Minibinder design against the methyltransferase RsmD

The target was RsmD from Bacteroidota, the enzyme that methylates a guanine in 16S ribosomal RNA. Its sequence was: MRIVGGQYKGRQFTPGKSFKARPTTDMAKESLFNILQNKVDFEQITVLDLFSGTGSISFEFASRGCQDITSVEQNFHHHRFIQEVIAKLGERHIKAIKANAFVFVEKTAKTYDLIFADPPYDHKQFAEIPTVILSKEILKPGGLFILEHSKNYDFSNYTQFTEQRNYGSVHFSFFRK

The site spanned the beginning of a helix and nearby loops. The starting binder had 63 residues: NEEEILKRLKALFEKAVEEHPDMTDSEIEDELDRIAEENGGEGVSVSAFWDLFDYAFEFRKSQ

Predicted complex (target, then binder):
Amino acid sequence: MRIVGGQYKGRQFTPGKSFKARPTTDMAKESLFNILQNKVDFEQITVLDLFSGTGSISFEFASRGCQDITSVEQNFHHHRFIQEVIAKLGERHIKAIKANAFVFVEKTAKTYDLIFADPPYDHKQFAEIPTVILSKEILKPGGLFILEHSKNYDFSNYTQFTEQRNYGSVHFSFFRK
Amino acid sequence: NEEEILKRLKALFEKAVEEHPDMTDSEIEDELDRIAEENGGEGVSVSAFWDLFDYAFEFRKSQ
């Protein structure tokens, strides 16, 4: 994993010889954050990273000055890696939580300005994720929801849908609450 | 020790892969992660554990 912008730009962390994260490519990630730079003030927003994997997106937000990041990952070995990188960076604004994403969303009392989700493409509830997030108070009024998905999904029929951006095989759908 | 844990986890991962040919990639990843957490996975370095997952997925493709 490489951090592509902000104060940690160029820092690289590899969990093993053959790292096997689901891809947000460096190009897709850079393009996403260039868009977000025009939509949000990174230092002022509260962020939720659901299905955070290796924490790649969470670390990009922290690198750009976000001061309140919740990083949710169910996987034991992903969670341990996120905690190692937090420690190596001395990062103080990421709260790493080992939890099932749907259970977390149902149980948390915290609300967020921006929610990012990168669920496994084979997740049995993938198509339902926007409805779950947008129907709950976890996303503040006027909040931004971003879903990473493959070309096999089209969410443009949602009232809250605003745009889609594609970077190779990586697609981002944007929703405003 | 770490070597003994890794050897045991490798055998458990191979067995789980063979027993669950119809699981999706994310389902088998979750199953292997659960097996490791229950069988001393905390006694293995993060890097060695990730390499074991890569091995298990290559083993799965060979089935």

The binder's second and third helices and their connecting loop met target Asn75, Phe76, His77, Arg80 and their neighbors, along with the target loop from Pro15 to Phe19. Other contacts reached target Lys98, Pro120, Asp122 and Lys124. None of these binders was made or assayed; all structures and binding effects were computed. Throughout, mutated residues belong to the binder and their contact partners to the target.

The first variant combined Glu27→Asp and Val46→Glu. Glu27 had formed a salt bridge with target Lys124, while Val46 rested against Arg80, Phe81 and Glu84. The pair was predicted to be strongly deleterious, and the starting design remained the incumbent. No reliable pose emerged. A carboxylate beside target Glu84 may have been repelled, or the shorter Asp27 may have missed its lysine.

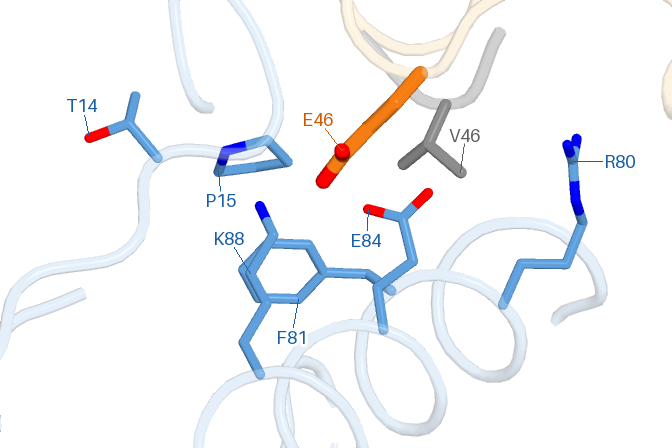
Val46→Glu overlaid on the earlier pose near target Arg80, Phe81 and Glu84, with the old side chain gray, the new one orange and target residues blue. In every panel, a dashed line is a polar contact in that particular model; the text goes by what most predictions agree on, which may be fewer bonds.

Phe53→Leu and Asp54→Glu came next. Phe53 had lain against target His77, and Asp54 had grazed Ser18 and Phe19. The calculation favored this variant, which became the incumbent. Glu54 packed against target Ser18 and hydrogen-bonded to it, whereas Leu53 had no consistent partner. Glutamate's extra reach was a plausible reason, although neither mutation was tested alone.

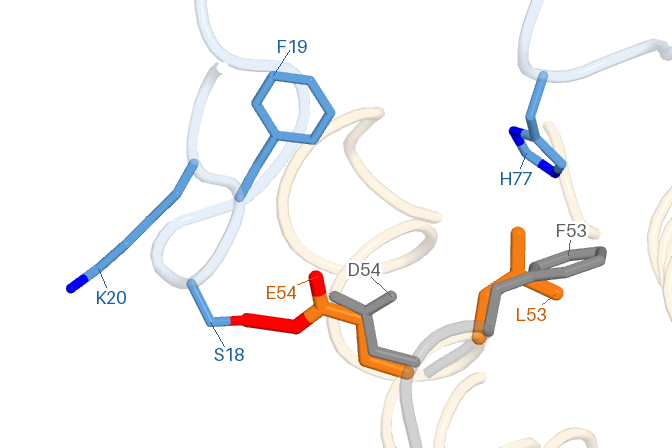
Asp54→Glu and Phe53→Leu with target Ser18, Phe19, Lys20 and His77.

Glu42→Asp shortened a loop residue that had brushed target Phe76 and Arg80, and Trp50→Asp removed a ring that had packed against Pro15 and His78. Together they were computed to be favorable, and both were kept. Asp42 settled against target Phe76. Asp50 hydrogen-bonded to the backbone of Lys17 and Ser18 and to the side chains of Ser18 and His77. This network may have outweighed the contacts that binder Thr24 and Ser26 lost around target Asp122.

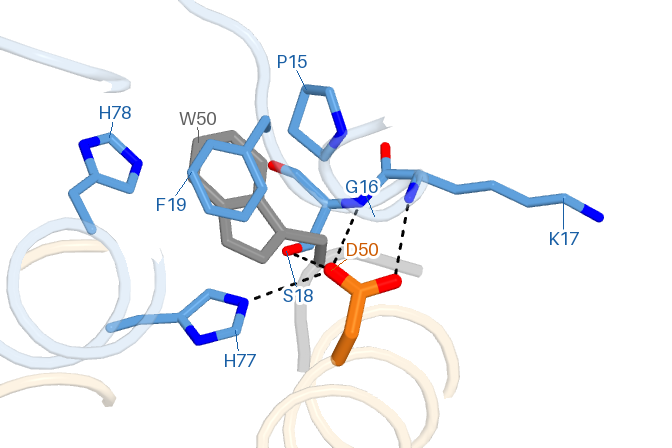
Trp50→Asp beside target Pro15 to Phe19, His77 and His78.

Asp30→Gln and Phe57→Leu changed a residue that had skimmed target Asn75 and another that had leaned on Lys20. The predicted effect was neutral, so the incumbent stayed. Neither new side chain held a steady contact, suggesting that the original two contributed little.

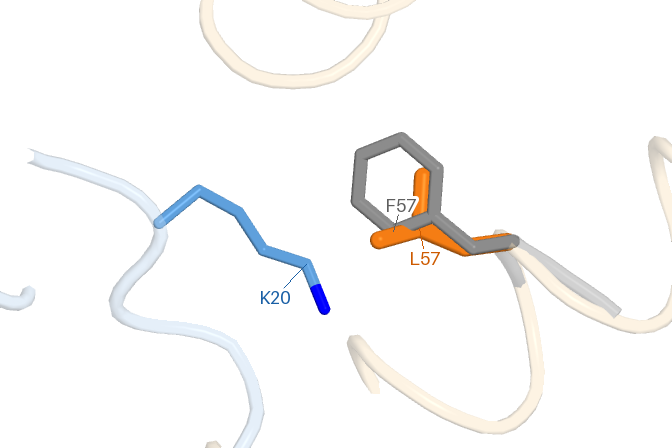
Phe57→Leu beside target Lys20.

Asp33→Asn was paired with Asp50→Tyr. Asp33 had hydrogen-bonded to the backbone of target Phe76 and His77, and Asp50 had linked Lys17, Ser18 and His77. The variant was disfavored by the calculation and dropped. Asn33 kept the backbone bond to Phe76 but bonded to the side chain of His77. Tyr50 packed among Pro15, His77, His78 and Phe81 and bonded to His78, apparently a poor exchange for the loop hydrogen bonds.

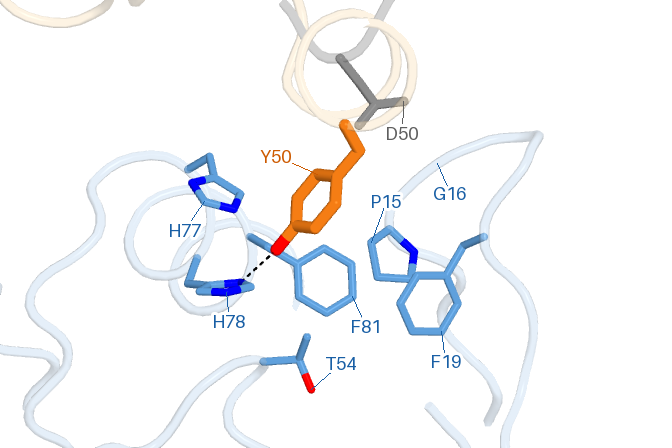
Asp50→Tyr among target Pro15, His77, His78 and Phe81.

Another variant carried Ile5→Val, Asp30→Gln and Glu54→Asp. Ile5 had no regular target partner, Asp30 had just reached Asn75, and Glu54 had by now come to lie against Lys17 and bond to the Ser18 backbone. The set was predicted to be neutral and was not adopted. Val5 and Gln30 made no lasting contacts, and Asp54 retained only the Lys17 packing. The backbone bond therefore seemed dispensable in this setting.

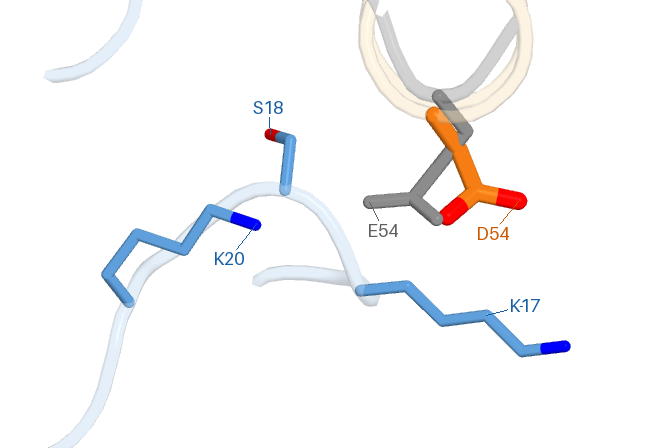
Glu54→Asp near target Lys17, Ser18 and Lys20.

Glu29→Asp accompanied Asp50→Leu. Glu29 had made glancing contacts with target Ser18, Lys20 and His78, while Asp50 had bridged the Lys17 loop and His77. The result was computed to be highly unfavorable, with no dependable pose. Leucine's side chain cannot accept hydrogen bonds, so loss of the bridge was the likelier cause.

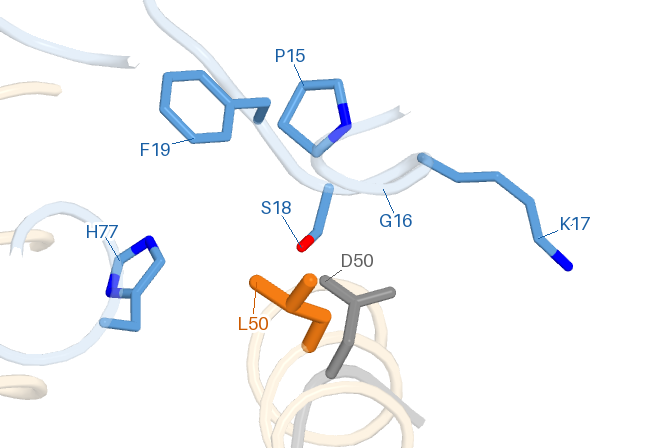
Asp50→Leu with target Gly16, Lys17, Ser18 and His77.

Glu37→Ser and Asp50→Asn altered that same bridge and a glutamate that had packed against target Phe76 and formed a salt bridge with Lys98. The calculation strongly disfavored them and could not place the binder with confidence. Asparagine preserves aspartate's size but trades an acceptor oxygen for a donor group, which may have suited the backbone amides poorly. Removing the salt bridge could also have mattered.

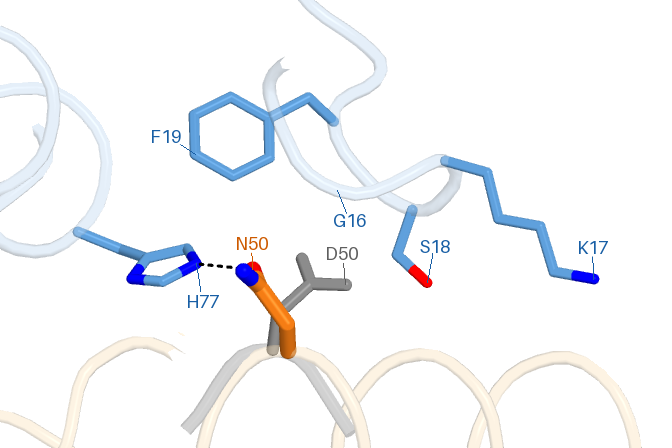
Asp50→Asn facing target Lys17, Ser18 and His77.

Asp33→Val was tried with Val44→Glu. Asp33 had engaged the backbone of target Phe76 and His77, and Val44 had used its own backbone to bond to Arg80. This combination was predicted to be severely deleterious, and its pose was uncertain. Valine's inability to replace the aspartate's hydrogen bonds offered one explanation, though Glu44 might also have disturbed the binder's loop.

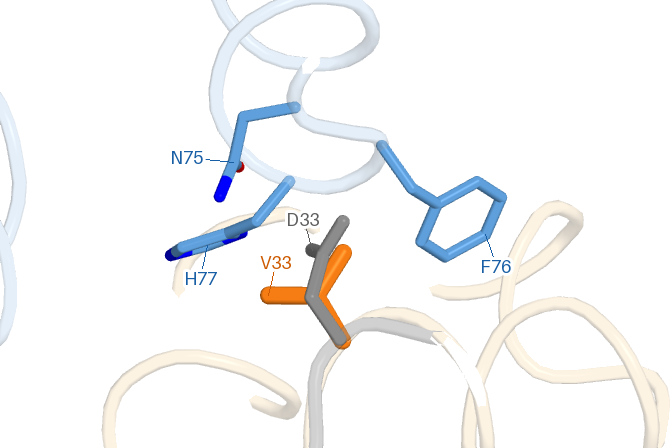
Asp33→Val overlaid on the earlier pose, with target Asn75, Phe76 and His77.

Glu37→Ser returned alongside Val46→Asn. Glu37 had contacted target Phe76 and Lys98, and Val46 had sat against Arg80 and Glu84. The variant was disfavored by a wide margin in the calculation. Ser37 merely grazed Phe76, while Asn46 touched His77 and hydrogen-bonded to Arg80 and Glu84. Those new bonds apparently could not repay the lost salt bridge and packing.

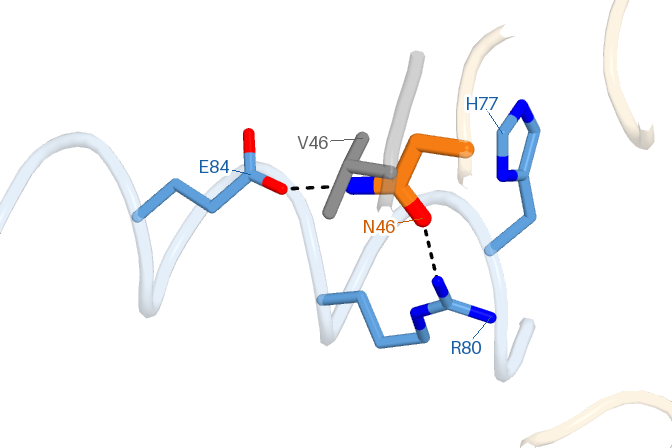
Val46→Asn with target His77, Arg80 and Glu84.

Leu32→Met, Asp50→Tyr and Phe57→Met were introduced together. Leu32 had lacked a steady target contact, Asp50 had bonded to Lys17, Ser18 and His77, and Phe57 had touched Lys20. They were computed to be very unfavorable. Neither methionine found a partner, and Tyr50 again turned to Pro15, His77 and His78, probably at too great a cost in loop hydrogen bonds.

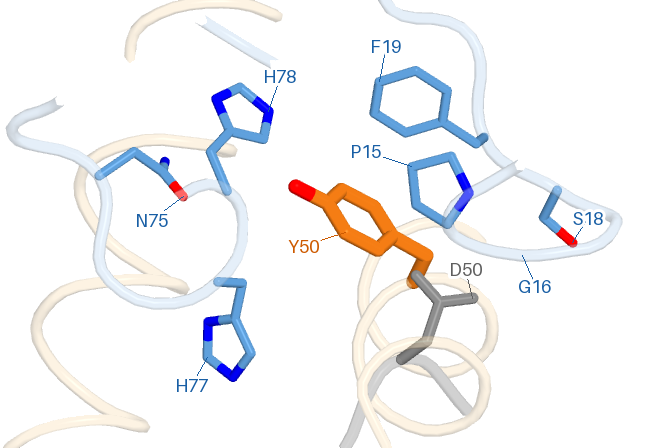
Asp50→Tyr near target Pro15, Ser18, His77 and His78.

Asp30→Gln and Glu54→Asp were then combined with Ala36→Gly. Asp30 had brushed target Asn75, Glu54 had contacted Lys17 and Ser18, and Ala36 had pressed against Phe76. The trio was predicted to be strongly beneficial and became the incumbent. Gln30 had no steady partner, Asp54 stayed on Lys17, and Gly36 scarcely reached Phe76. Meanwhile, binder Phe49 gained packing against target Phe76, and binder Asp50 against target His77. Removing the alanine methyl may have let the surfaces fit more closely. The other two mutations had been neutral in the company of Ile5→Val, which pointed toward the glycine without strictly isolating it.

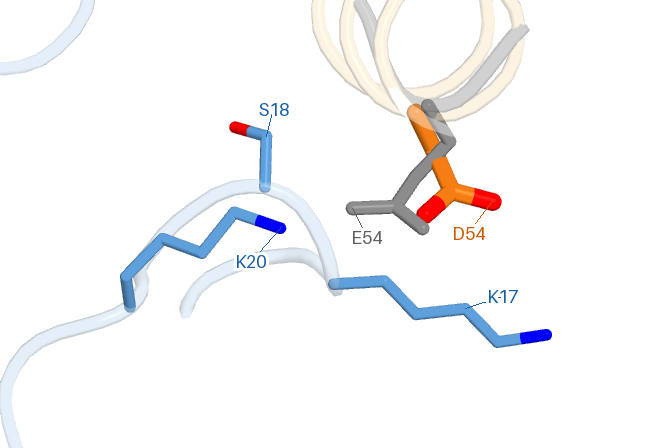
Glu54→Asp alongside target Lys17, Ser18 and Lys20.

On this background, Gly36→Asn and Asp50→Asn changed the glycine bordering target Phe76 and the aspartate joining the Lys17 loop to His77. The calculation heavily disfavored the variant and gave no trustworthy pose. Crowding near Phe76 and loss of the carboxylate were both plausible causes.

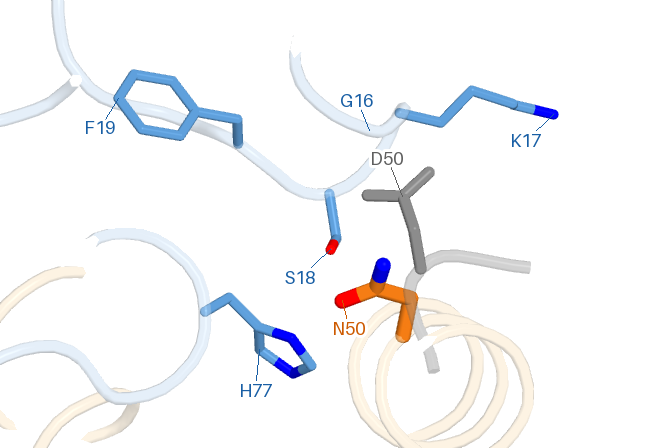
Asp50→Asn beside target Gly16 to Phe19 and His77.

Asp42→Met and Phe49→Ser replaced two residues that had packed against target Phe76, with Phe49 also touching His77. A large deleterious effect was predicted, and the binding geometry was unresolved. Serine would have left much of the phenyl ring's space empty, perhaps weakening both the interface and the binder's fold.

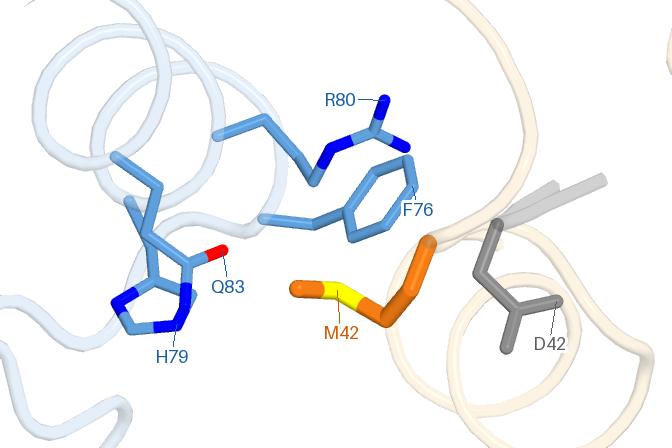
Asp42→Met near target Phe76, His79, Arg80 and Gln83.

Asp33→Ile, Val44→Gln and Val46→Lys all faced the target helix. Asp33 had bonded to the Phe76 and His77 backbone, Val44's backbone had bonded to Arg80, and Val46 had rested on Arg80 and Glu84. The set was computed to be strongly unfavorable. Without a credible pose, the reasons were conjectural: isoleucine offered no side-chain hydrogen bonds, and lysine may have put positive charge too near Arg80.

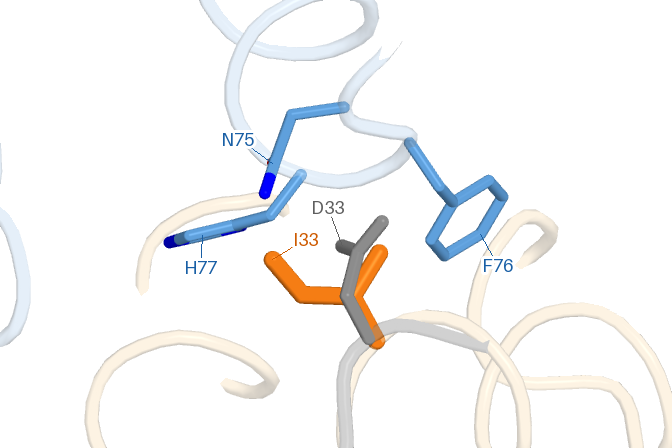
Asp33→Ile superimposed on the earlier pose by target Asn75, Phe76 and His77.

Asp33→Asn, Asp42→Glu and Phe49→Leu made conservative changes to three residues that had all touched target Phe76. The calculation sharply disfavored them. Glu42 and Leu49 kept their predecessors' partners, while Asn33 bonded to Asn75 and the His77 backbone but lost Phe76. The size of the penalty suggested that charge and exact shape mattered around this ring.

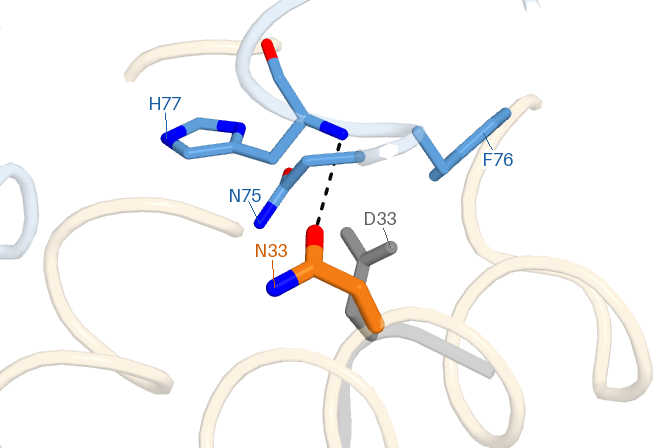
Asp33→Asn with target Asn75, Phe76 and His77.

Asp33→Ser and Asp50→Leu replaced the aspartates that had bonded to the target backbone at Phe76 and His77 and at Lys17 and Ser18, respectively. The pair was predicted to be highly deleterious. Ser33 preserved both backbone bonds and added bonds to the Asn75 and His77 side chains, but Leu50 touched only Phe19. The lost loop network was the most evident explanation, although the charge at binder position 33 may also have counted.

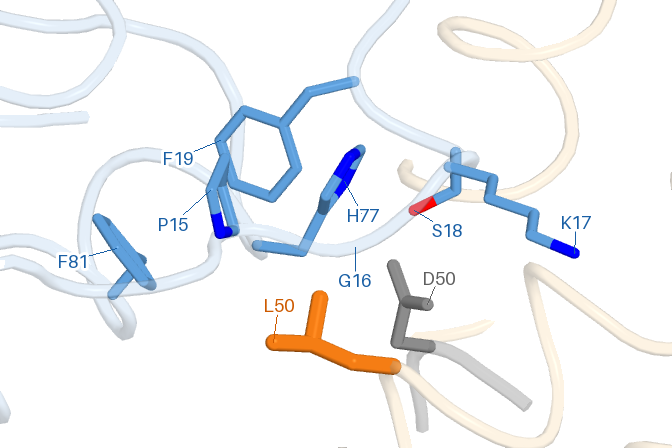
Asp50→Leu among target Lys17, Ser18, Phe19 and His77.

Asp42→Pro came with Phe49→Ile and Leu53→Val. Asp42 had touched target Phe76, Phe49 both Phe76 and His77, and Leu53 both Ser18 and His77. This variant was computed to be very unfavorable. Pro42 still met Phe76, but Ile49 kept only His77 and Val53 only Ser18. Binder Gly41 also lost its backbone bond to target Arg80, so a reshaped loop and smaller side chains may have loosened the fit.

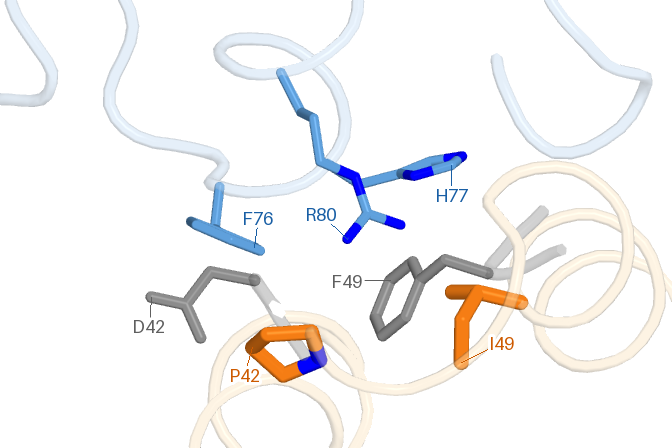
Phe49→Ile and Asp42→Pro with target Phe76, His77 and Arg80.

Asp33→Leu and Asp54→Arg exchanged acids that had contacted target Asn75 to His77 and target Lys17, respectively. The calculation strongly disfavored the pair. Leu33 made only faint contacts, and Arg54 packed against Lys17 and Ser18, bringing two positive charges close together. Lost hydrogen bonds and repulsion probably both contributed.

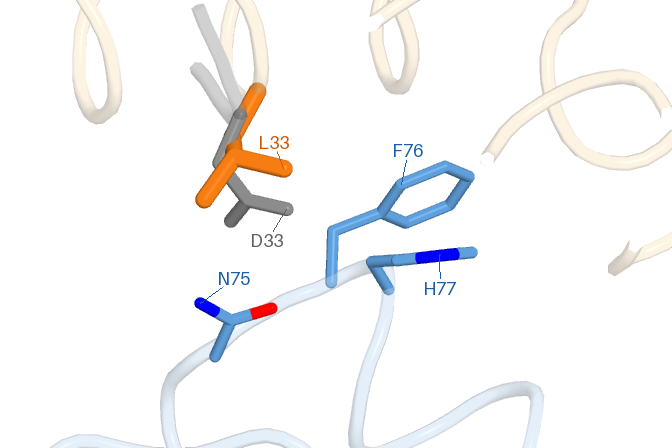
Asp33→Leu facing target Asn75, Phe76 and His77.

The best design was the incumbent established by Asp30→Gln, Ala36→Gly and Glu54→Asp. It also carried Glu42→Asp, Trp50→Asp and Phe53→Leu, with position 54 back at its original aspartate. It was strongly favored over the start by the calculation, and its interface was confidently modelled. Its sequence was: NEEEILKRLKALFEKAVEEHPDMTDSEIEQELDRIGEENGGDGVSVSAFDDLLDYAFEFRKSQ

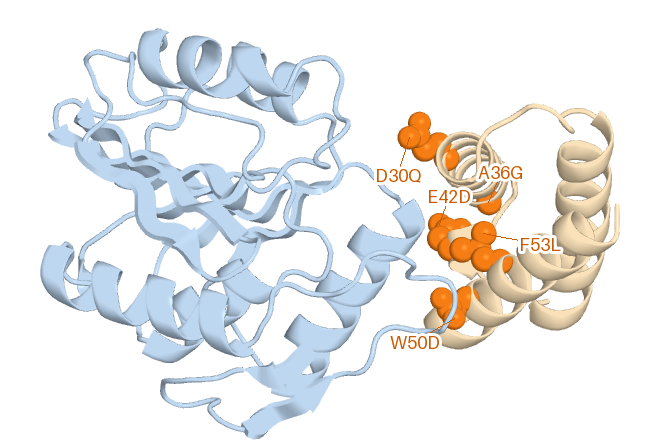
The whole final complex, with the target pale blue, the binder pale orange and side chains that differ from the start as orange spheres.

Overall, the predictions favored a binder that presented two short carboxylates to the target backbone. Binder Asp33 met target Phe76 and His77 at the beginning of a helix, where free amides and the helix dipole generally suit a negative charge. Binder Asp50 joined target Lys17 and Ser18 to His77. Every variant that replaced either aspartate was disfavored, whether the substitute was polar or hydrophobic, although each carried other mutations too.

Around target Phe76, the favored arrangement had glycine at binder position 36, aspartate at 42, phenylalanine at 49 and a glutamate at 37 that also reached target Lys98. A small hydrophobic residue at binder position 46 lay against target Arg80 and Glu84, while the backbone of binder Gly41 and Val44 bonded to that arginine. Binder positions 5, 30 and 57 appeared more tolerant, and either acid served at 54. The predictions argued against combinations that shrank binder Phe49, made binder position 46 polar or charged, or placed a positive side chain beside target Lys17.